The target is a bacterial DUF5615 domain-containing protein, possibly a single domain of it.

Target sequence: MSAARLYVDEDVHSAVAAQLRRRGYDVTSAGESGNLGASDGAQLEFAAFQGRAILTFNVGDFCRLHTEYIRTGREHCGVIVSDQVPIGEVVKRCVRLLSTLTADELRGDTQFLGSWR

Starting antibody Fv, numbered sequentially along each chain: VH: DVQLQESGPSLVKPSQTLSLTCSVTGDSITNGAWSWIRKFPGNRLEYMGYVYDDDYTNYNPSLKSRISITRDTSKNQYYLDLNSVTTEDTATYYCANLLQNYWGQGTLVTVSA VL: DIVLTQSPATLSVTPGNSVSLSCRASQSVQSALHWYQQKSHESPRLLIKATDILVSGIPSRFSGSGSGTDFTLSINSVETEDFGMYFCQQALTVPLTFGGGTKLEIK

This is the structural model for those sequences.
């Protein structure tokens, strides 16, 4: 029943990782990992290698990557996509998601952060 | 069954380029990141870098001026080129896909005059 | 670079006893710490992913714990097949780095 661990993609405001971490969640970011400038696919691979779900604003690309993972028999630890909304709203919805879903429930799945208002 | 096999010279002279090939069967190298790891005498492991696709590689900064990792998807192979080697580069070289936990058997490369 | 220090360098144990191997990081790696086993003339074998996630096919006598900078690999009731080298590896930041290893040997 472990809480999901999160990797914040480079296109999400860097303060999101810090604010979630302040609330006790296990969160890192592309910048903190030395992965700024990596392709979206490389970011997803690195997040999965760390055992982390990825949070991103790049909905289309990561939904495509999710489909490719299924097709090739690979598994990620969760893809959380969002439209661009204010930082406070991103944090609030992430808290709601992370307090509701376990790491196991998120593994291999996609979530729209907009569903967590 | 996925298999990774390193091939290349076992002896390289100082100042030359060390060139290795990883041949992959059972999976496509277009799927994910493919790495090179080396193990020095004395059991110290070093991450060297990976290739994800033709537009993205990641290299250990300690090697960045000397290393190139490339791939050929038509042969399902990826490559290590390490320039200007010294005896300090003597190691067992592994190809690996770290996320999928695929490893080659390793190949010892000795750098000696 | 994040330095990982493993202790002890060598651990002698009688089969059937339990052991714990230590890995300490020079700065927090949060939960991004993996454990590998490597036997003579073999490639590394991933045992534990992200601190405490047992890899499929690895015996349940292996477990991991810790966070931040202090991590432990535990082997409950060591078997003769468990002797070999054990490495920790951080995956929080590039470059990925490995510990110097602990040799587990028969007492």
């Amino acid at each position: 029943m472990s809480a999901a661990r999160l990797y914040v993609d480079e296109d999400v405001h860097s303060a999101v990782a810090a604010q979630l971490r302040r609330r006790g969640y296990d969160v890192t970011s592309a910048g903190e990992s030395g992965n700024l400038g990596a392709s979206d696919g490389a970011q997803l691979e690195f997040a999965a290698f760390q055992g982390r779900a990825i949070l991103t604003f790049n909905v289309g690309d990561f939904c495509r990557l999710h489909t490719e993972y299924i097709r090739t028999g690979r598994e990620h630890c969760g893809v959380i996509v969002s439209d661009q909304v204010p930082i406070g709203e991103v944090v609030k919805r992430c808290v709601r998601l992370l307090s509701t879903l376990t790491a196991d429930e998120l593994r291999g799945d996609t979530q729209f952060l907009g569903s967590w208002r | 069954d996925v298999q990774l096999q390193e091939s290349g010279p076992s002896l390289v002279k100082p100042s030359q380029t060390l060139s290795l090939t990883c041949s992959v069967t059972g999976d496509s190298i277009t799927n994910g990141a493919w790495s090179w790891i080396r193990k020095f005498p004395g059991n110290r492991l070093e991450y060297m870098g990976y290739v994800y696709d033709d537009d993205y590689t990641n290299y250990n900064p300690s090697l960045k001026s000397r290393i190139s990792i490339t791939r050929d998807t038509s042969k399902n192979q990826y490559y290590l080129d390490l320039n200007s080697v010294t005896t300090e580069d003597t190691a067992t070289y592994y190809c690996a896909n770290l996320l999928q936990n695929y490893w080659g058997q390793g190949t010892l490369v000795t750098v000696s005059a | 670079d994040i330095v990982l220090t493993q202790s002890p360098a060598t651990l002698s144990v009688t089969p059937g006893n339990s052991v714990s191997l230590s890995c300490r990081a020079s700065q927090s790696v949060q939960s991004a710490l993996h454990w590998y086993q490597q036997k003579s003339h073999e490639s590394p074998r991933l045992l534990i992913k992200a601190t405490d996630i047992l890899v499929s096919g690895i015996p349940s006598r292996f477990s991991g714990s810790g966070s931040g900078t202090d991590f432990t690999l535990s082997i409950n009731s060591v078997e003769t097949e468990d002797f070999g080298m054990y490495f920790c590896q951080q995956a929080l930041t590039v470059p990925l780095t490995f510990g110097g290893g602990t040799k587990l040997e028969i007492k």

All structures and changes in binding described here come from computation, not measurement.

## Mutant 1: VH Ala33His

VH Ala33His, in CDR-H1, is computed to be unfavorable. The alanine only grazes target Glu45, whereas histidine hydrogen-bonds to it and packs against target Ala42. However, VH Tyr52 loses its packing on target Gly41 and Glu45, suggesting that the larger ring crowds a neighbor off this helix.

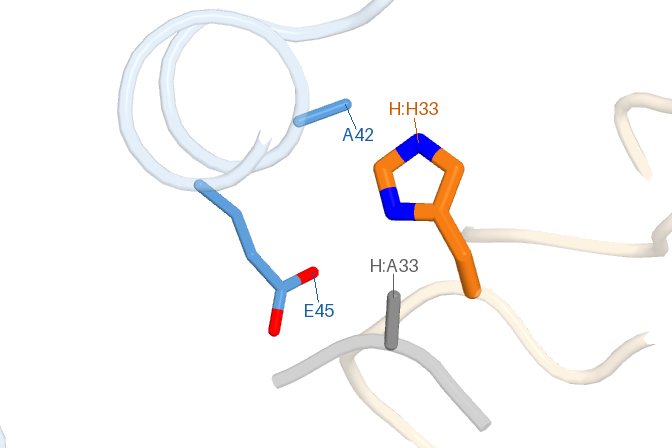
VH Ala33His near target Ala42 and Glu45, with the old side chain in gray, the new in orange and target residues in blue. Throughout, dashed lines are the polar contacts of just the one model drawn; the text follows the consensus of the predictions, so the two can differ.

## Mutant 2: VH Leu99Ile, VL Leu92Arg

With VH Leu99Ile and VL Leu92Arg, predicted affinity decreases. In CDR-H3, isoleucine keeps target Glu45 and Phe49 but no longer reaches Ala48. In CDR-L3, arginine preserves the backbone hydrogen bonds to target Ser33 and Gln50 but gives up packing on Thr28. Either loss may outweigh the hydrogen bonds gained elsewhere.

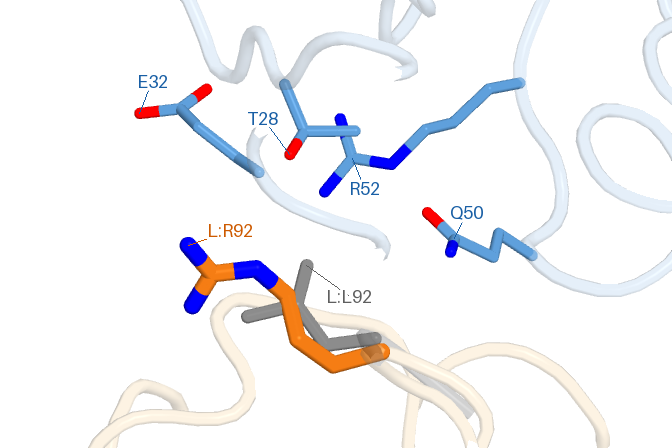
VL Leu92Arg with target Thr28, Glu32, Gln50 and Arg52.

## Mutant 3: VH Tyr52Gln

VH Tyr52Gln underperforms in silico. The CDR-H2 tyrosine lies across target Gly41, Ala42 and Glu45, and glutamine retains only Ala42. A broad ring probably covers this helical surface better than a flexible amide does.

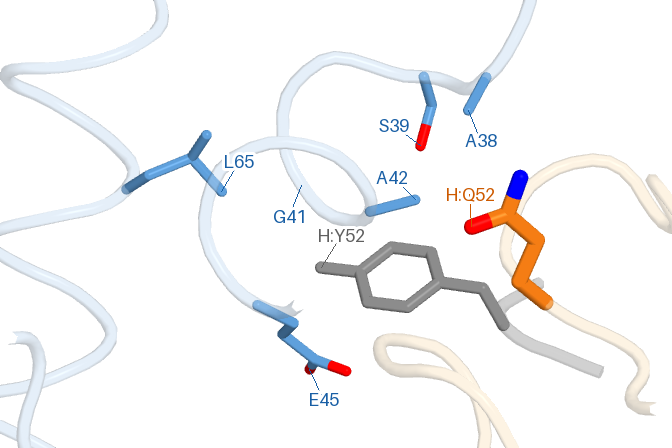
VH Tyr52Gln beside target Gly41, Ala42 and Glu45.

## Mutant 4: VH Tyr56Phe, VL Ile53Arg

Together, VH Tyr56Phe and VL Ile53Arg leave predicted affinity essentially unchanged. The CDR-H2 ring still rests on target Ala38, though no longer on Ala42. In CDR-L2, an isoleucine that skims target Arg5 becomes an arginine near the like charge of target Arg107. The tyrosine hydroxyl appears dispensable, but the starting design remains the best so far.

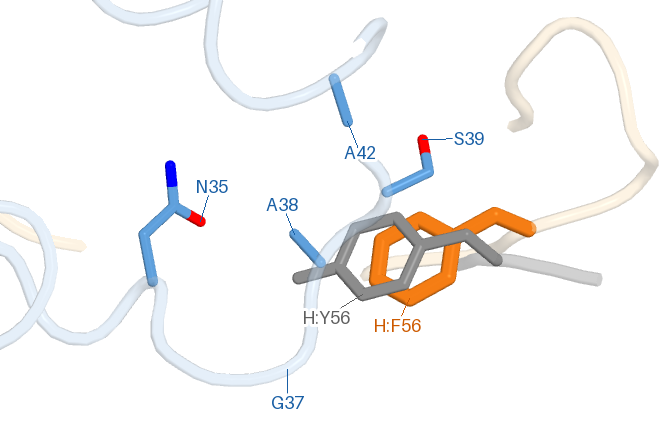
VH Tyr56Phe near target Ala38 and Ala42.

## Mutant 5: VH Tyr56Arg

VH Tyr56Arg is predicted to destabilize the complex strongly. Arginine trades packing on target Ala38 and Ala42 for a hydrogen bond to the backbone of target Gly37. VL Val94 also loses its contacts with target Ser33 and Gly34. The small alanine side chains seem better matched by an aromatic face than by a long, charged chain.

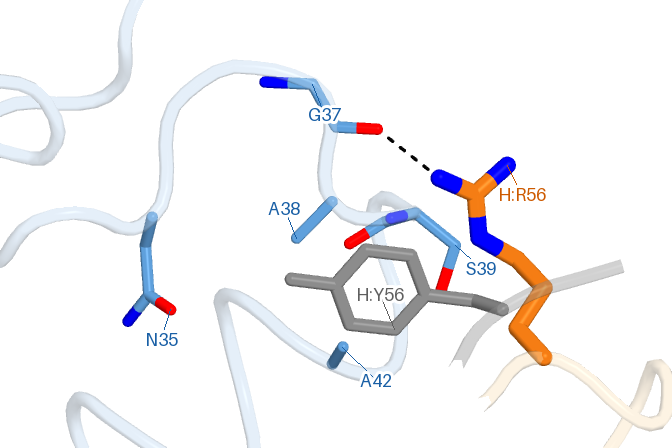
VH Tyr56Arg with target Gly37, Ala38 and Ala42.

## Mutant 6: VH Asn58Lys, VL Ala91Gly

Predicted affinity decreases sharply with VH Asn58Lys and VL Ala91Gly. The CDR-H2 lysine reaches the backbone of target Gly34, where asparagine only brushed target Asn35. Glycine keeps the backbone hydrogen bond to target Gln50 but lacks the methyl that packed on Phe49. VL Thr93 and Val94 lose packing too, so CDR-L3 may be loosened by either mutation.

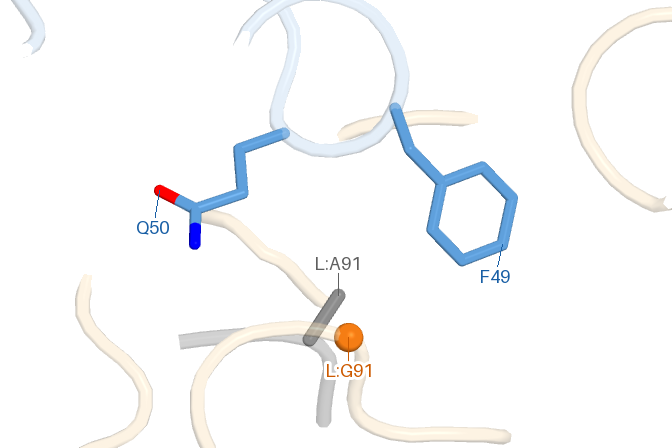
VL Ala91Gly beside target Phe49 and Gln50.

## Mutant 7: VL Gln30Glu, VL Lys49Ser

The combination of VL Gln30Glu and VL Lys49Ser is computed to be unfavorable. The CDR-L1 glutamine hydrogen-bonds to target Arg52, whereas glutamate packs on target Thr28 and brings a negative charge near target Asp26. Serine at the framework position loses the lysine's hydrogen bond to the backbone of target Ala48. Both changes could contribute.

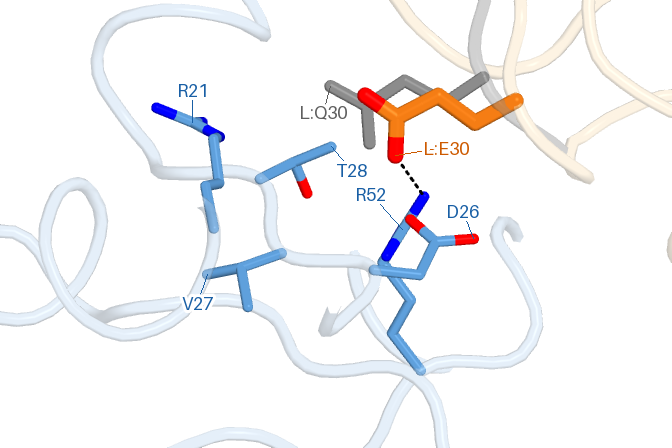
VL Gln30Glu with target Asp26, Thr28 and Arg52.

## Mutant 8: VL Ser31Asp

VL Ser31Asp underperforms by a wide margin in silico. The CDR-L1 serine hydrogen-bonds to target Arg5 and Asp26. Aspartate forms salt bridges with target Arg5 and Arg52 but sits close to Asp26, and VL Ala32 loses its packing on target Gln50. In this patch of mixed charge, repulsion and the cost of desolvating a carboxylate may exceed the gain.

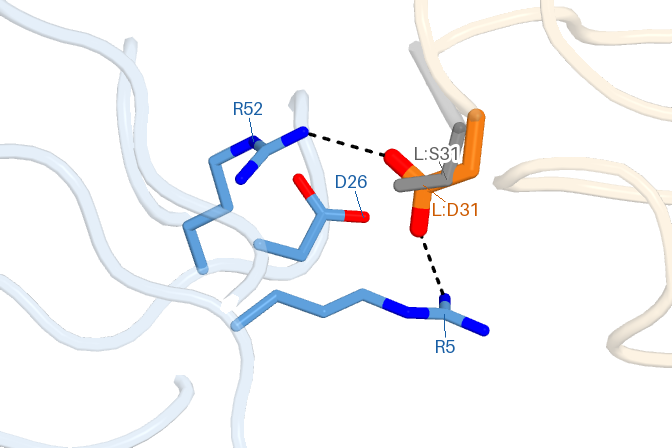
VL Ser31Asp among target Arg5, Asp26 and Arg52.

## Mutant 9: VL Ser31Lys, VL His34Tyr

VL Ser31Lys with VL His34Tyr is computed to be highly unfavorable. The mutant cannot be placed reliably on the target, so its contacts offer no explanation. It replaces both the serine bonded to target Arg5 and Asp26 and a CDR-L1 histidine that packs on target Phe49 and hydrogen-bonds to its backbone.

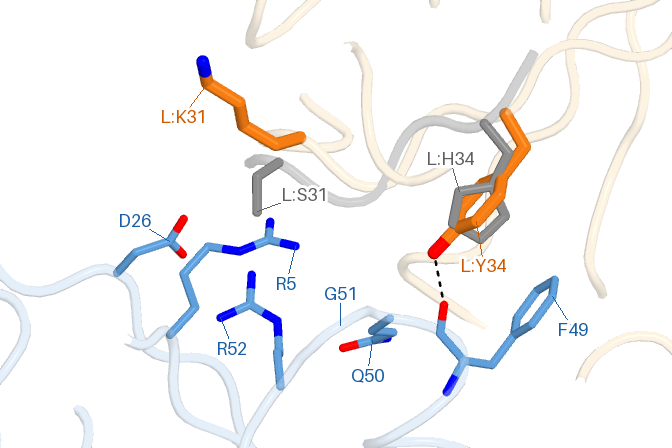
VL Ser31Lys and VL His34Tyr with target Arg5, Asp26, Phe49 and Arg52.

## Mutant 10: VL Ala32Asn

With VL Ala32Asn, predicted affinity increases. Like alanine, the CDR-L1 asparagine packs on target Gln50, and it adds hydrogen bonds to target Thr28 and Arg52. VL Ser31 also bonds to Arg52, while VL Gln30 releases it. A neutral amide, able both to donate and to accept, appears to suit this polar site. This mutant becomes the best design so far.

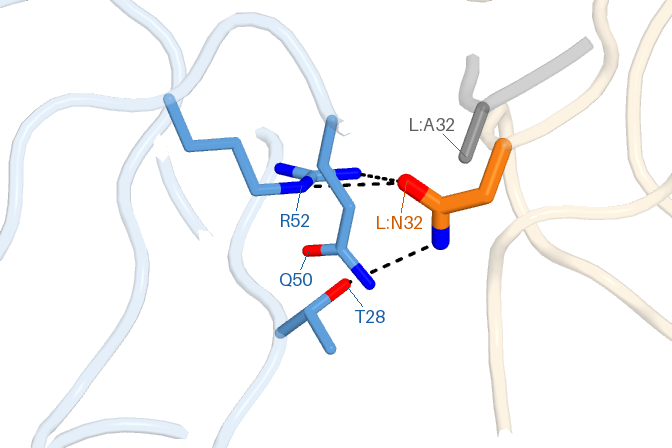
VL Ala32Asn with target Thr28, Gln50 and Arg52.

## Mutant 11: VH Gly32Pro, VH Tyr50Leu

VH Gly32Pro plus VH Tyr50Leu is about neutral in silico. In CDR-H1, proline packs on target Gly41, Ala42 and Glu45, where glycine made little contact. In CDR-H2, leucine loses the tyrosine's marginal contact with target Ala42. New hydrogen bonds appear nearby, but VH Asn31, Tyr52 and Tyr56 each shed some packing, which may cancel the gains. Neither mutation is kept.

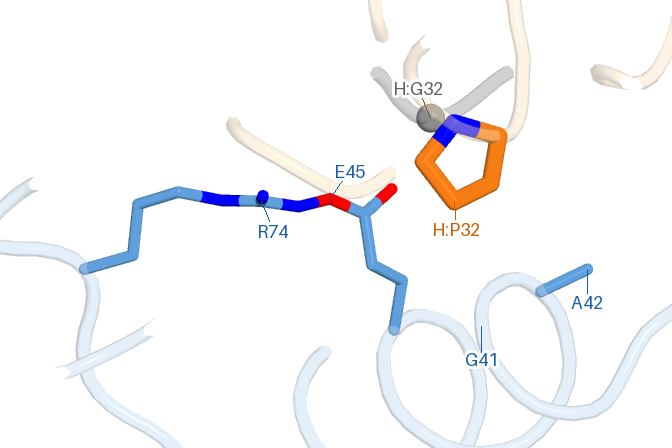
VH Gly32Pro near target Gly41, Ala42 and Glu45, with the old binder superimposed on the new pose.

## Mutant 12: VH Leu98Phe, VL Ser31Thr

VH Leu98Phe and VL Ser31Thr are together predicted to stabilize the complex. The CDR-H3 leucine packs only on target Phe49, while phenylalanine also reaches Glu45 and Phe46, plausibly filling out an aromatic cluster. Threonine keeps the serine's hydrogen bonds to target Asp26 and Arg52 and adds packing on Asp26. Their separate effects are unknown, and both are carried forward.

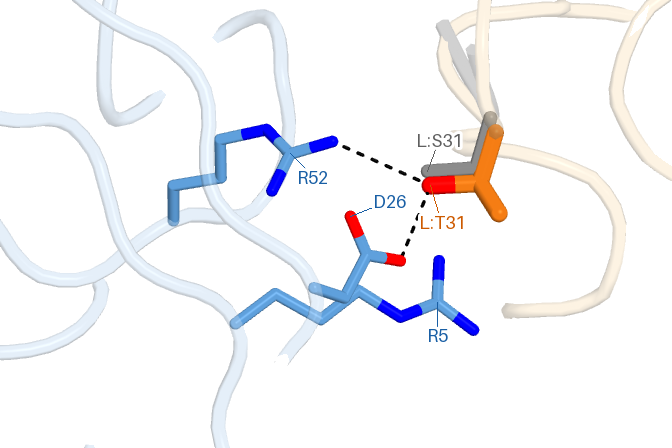
VL Ser31Thr with target Arg5, Asp26 and Arg52.

## Mutant 13: VH Ala33Gly, VL Val94Leu

The mutant carrying VH Ala33Gly and VL Val94Leu outperforms the best design so far in silico. Glycine retains the backbone hydrogen bond that alanine makes to target Glu45. The CDR-L3 leucine still packs on target Phe46 but loses the valine's packing on Gly34 and its backbone hydrogen bond with Ser33. These contacts do not account for the gain. Both mutations are retained.

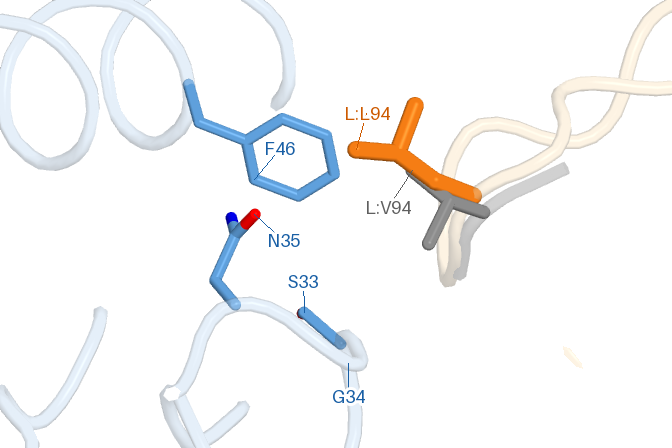
VL Val94Leu beside target Ser33, Gly34 and Phe46.

## Mutant 14: VH Tyr56Leu, VL Gln89Trp

VH Tyr56Leu with VL Gln89Trp causes a large decrease in predicted affinity, and no dependable pose emerges. The pair removes the ring covering target Ala38 and Ala42 and puts a bulky indole where a CDR-L3 glutamine just reaches target Phe49. Lost packing and crowding are both possible causes.

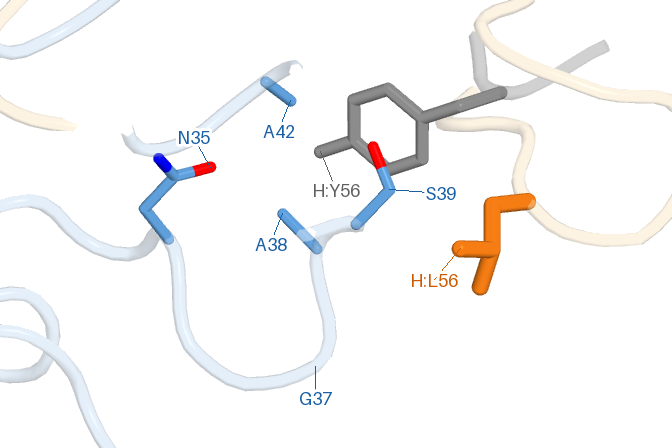
VH Tyr56Leu near target Ala38 and Ala42.

## Mutant 15: VL Asn32Leu, VL Thr93Val

VL Asn32Leu and VL Thr93Val are predicted to destabilize the complex markedly. Leucine packs on target Gln50 and Arg52 but cannot make the asparagine's hydrogen bonds to Thr28 and Arg52. Valine keeps the packing on target Ser33 but loses the threonine's hydrogen bond to its backbone. Similar shape apparently does not compensate for the missing polar groups.

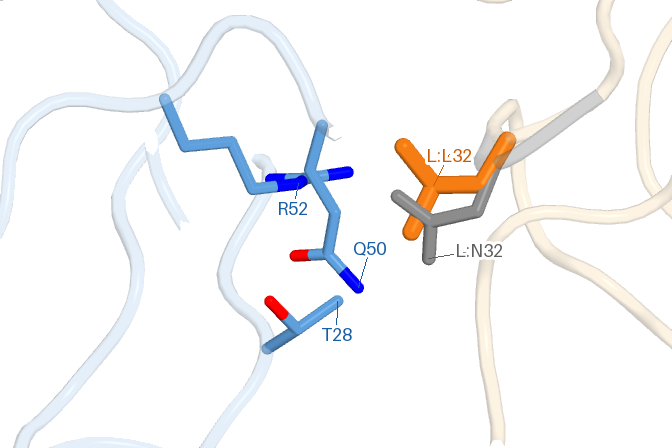
VL Asn32Leu with target Thr28, Gln50 and Arg52.

## Mutant 16: VL Asn32Glu

For VL Asn32Glu, predicted affinity decreases. Glutamate forms salt bridges with target Arg5 and Arg52, but it loses the hydrogen bond to Thr28 and approaches Asp26. VL Lys49 and Ala50 also lose their hydrogen bonds to target Ala48 and Arg5, respectively. As at VL position 31, a carboxylate seems to disturb more than it adds.

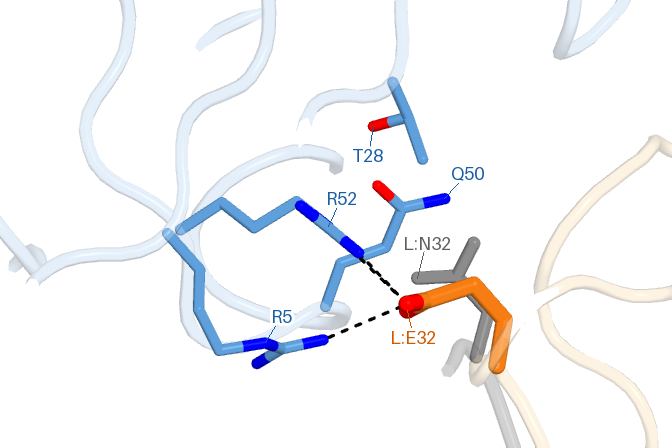
VL Asn32Glu with target Arg5, Thr28, Gln50 and Arg52.

## Mutant 17: VL Thr31Leu, VL Ile53Leu

VL Thr31Leu with VL Ile53Leu is computed to be strongly unfavorable. Leucine at position 31 packs on target Arg5 but forfeits the hydrogen bonds to Asp26 and Arg52, and the flanking VL Gln30 and Asn32 lose contacts as well. Position 53 remains on the fringe of target Arg5, so the lost hydroxyl is the likelier cause.

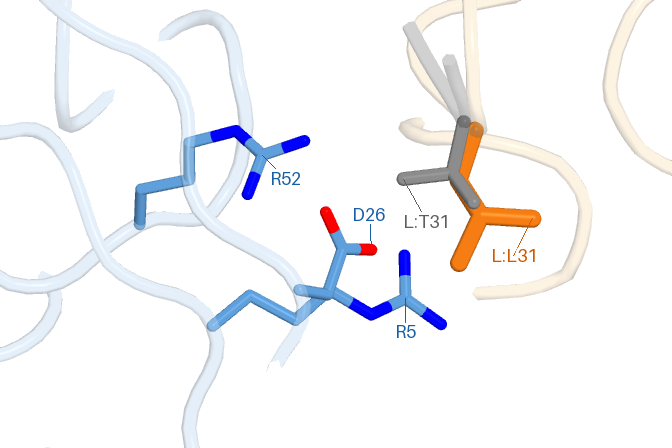
VL Thr31Leu among target Arg5, Asp26 and Arg52.

## Overall best design

Mutant 13 is the best design overall, with predicted affinity far above that of the starting Fv and a confidently modeled interface. It carries VH Ala33Gly and Leu98Phe, and VL Ser31Thr, Ala32Asn and Val94Leu.

Final sequence: VH: DVQLQESGPSLVKPSQTLSLTCSVTGDSITNGGWSWIRKFPGNRLEYMGYVYDDDYTNYNPSLKSRISITRDTSKNQYYLDLNSVTTEDTATYYCANFLQNYWGQGTLVTVSA VL: DIVLTQSPATLSVTPGNSVSLSCRASQSVQTNLHWYQQKSHESPRLLIKATDILVSGIPSRFSGSGSGTDFTLSINSVETEDFGMYFCQQALTLPLTFGGGTKLEIK

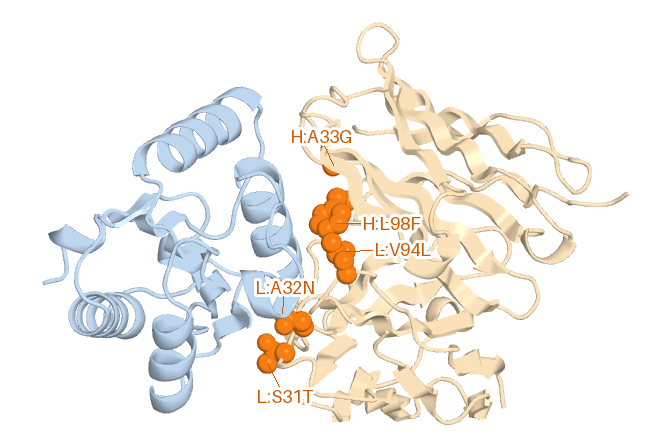
The final complex, with the target in pale blue, the binder in pale orange and side chains that differ from the start as orange spheres.

## What the predictions favor

On the target helix from Gly41 to Gln50, the predictions favor aromatic and nonpolar packing. VH Phe98 and Leu99 and VL His34, Ala91 and Leu96 surround target Phe49, while VH Phe98 and VL Leu94 meet Phe46. Aromatic rings at VH positions 52 and 56 suit the small target residues Ala38, Gly41 and Ala42, and VH position 33 is best kept small.

Around target Arg5, Asp26, Thr28 and Arg52, they favor compact, neutral hydrogen-bonding side chains: threonine or serine at VL position 31 and asparagine at VL position 32, the only improvement traced to a single mutation. The best design also keeps the salt bridge from VL Asp52 to target Arg5, and hydrogen bonds from VL Lys49 and Thr93 to the target backbone.

The predictions disfavor acidic residues at VL positions 31 and 32, despite the salt bridges they form. Evidence from paired mutations also argues against glutamate at VL position 30, leucine at VL positions 31 and 32, and larger side chains at VL positions 34 and 89, beside target Phe49.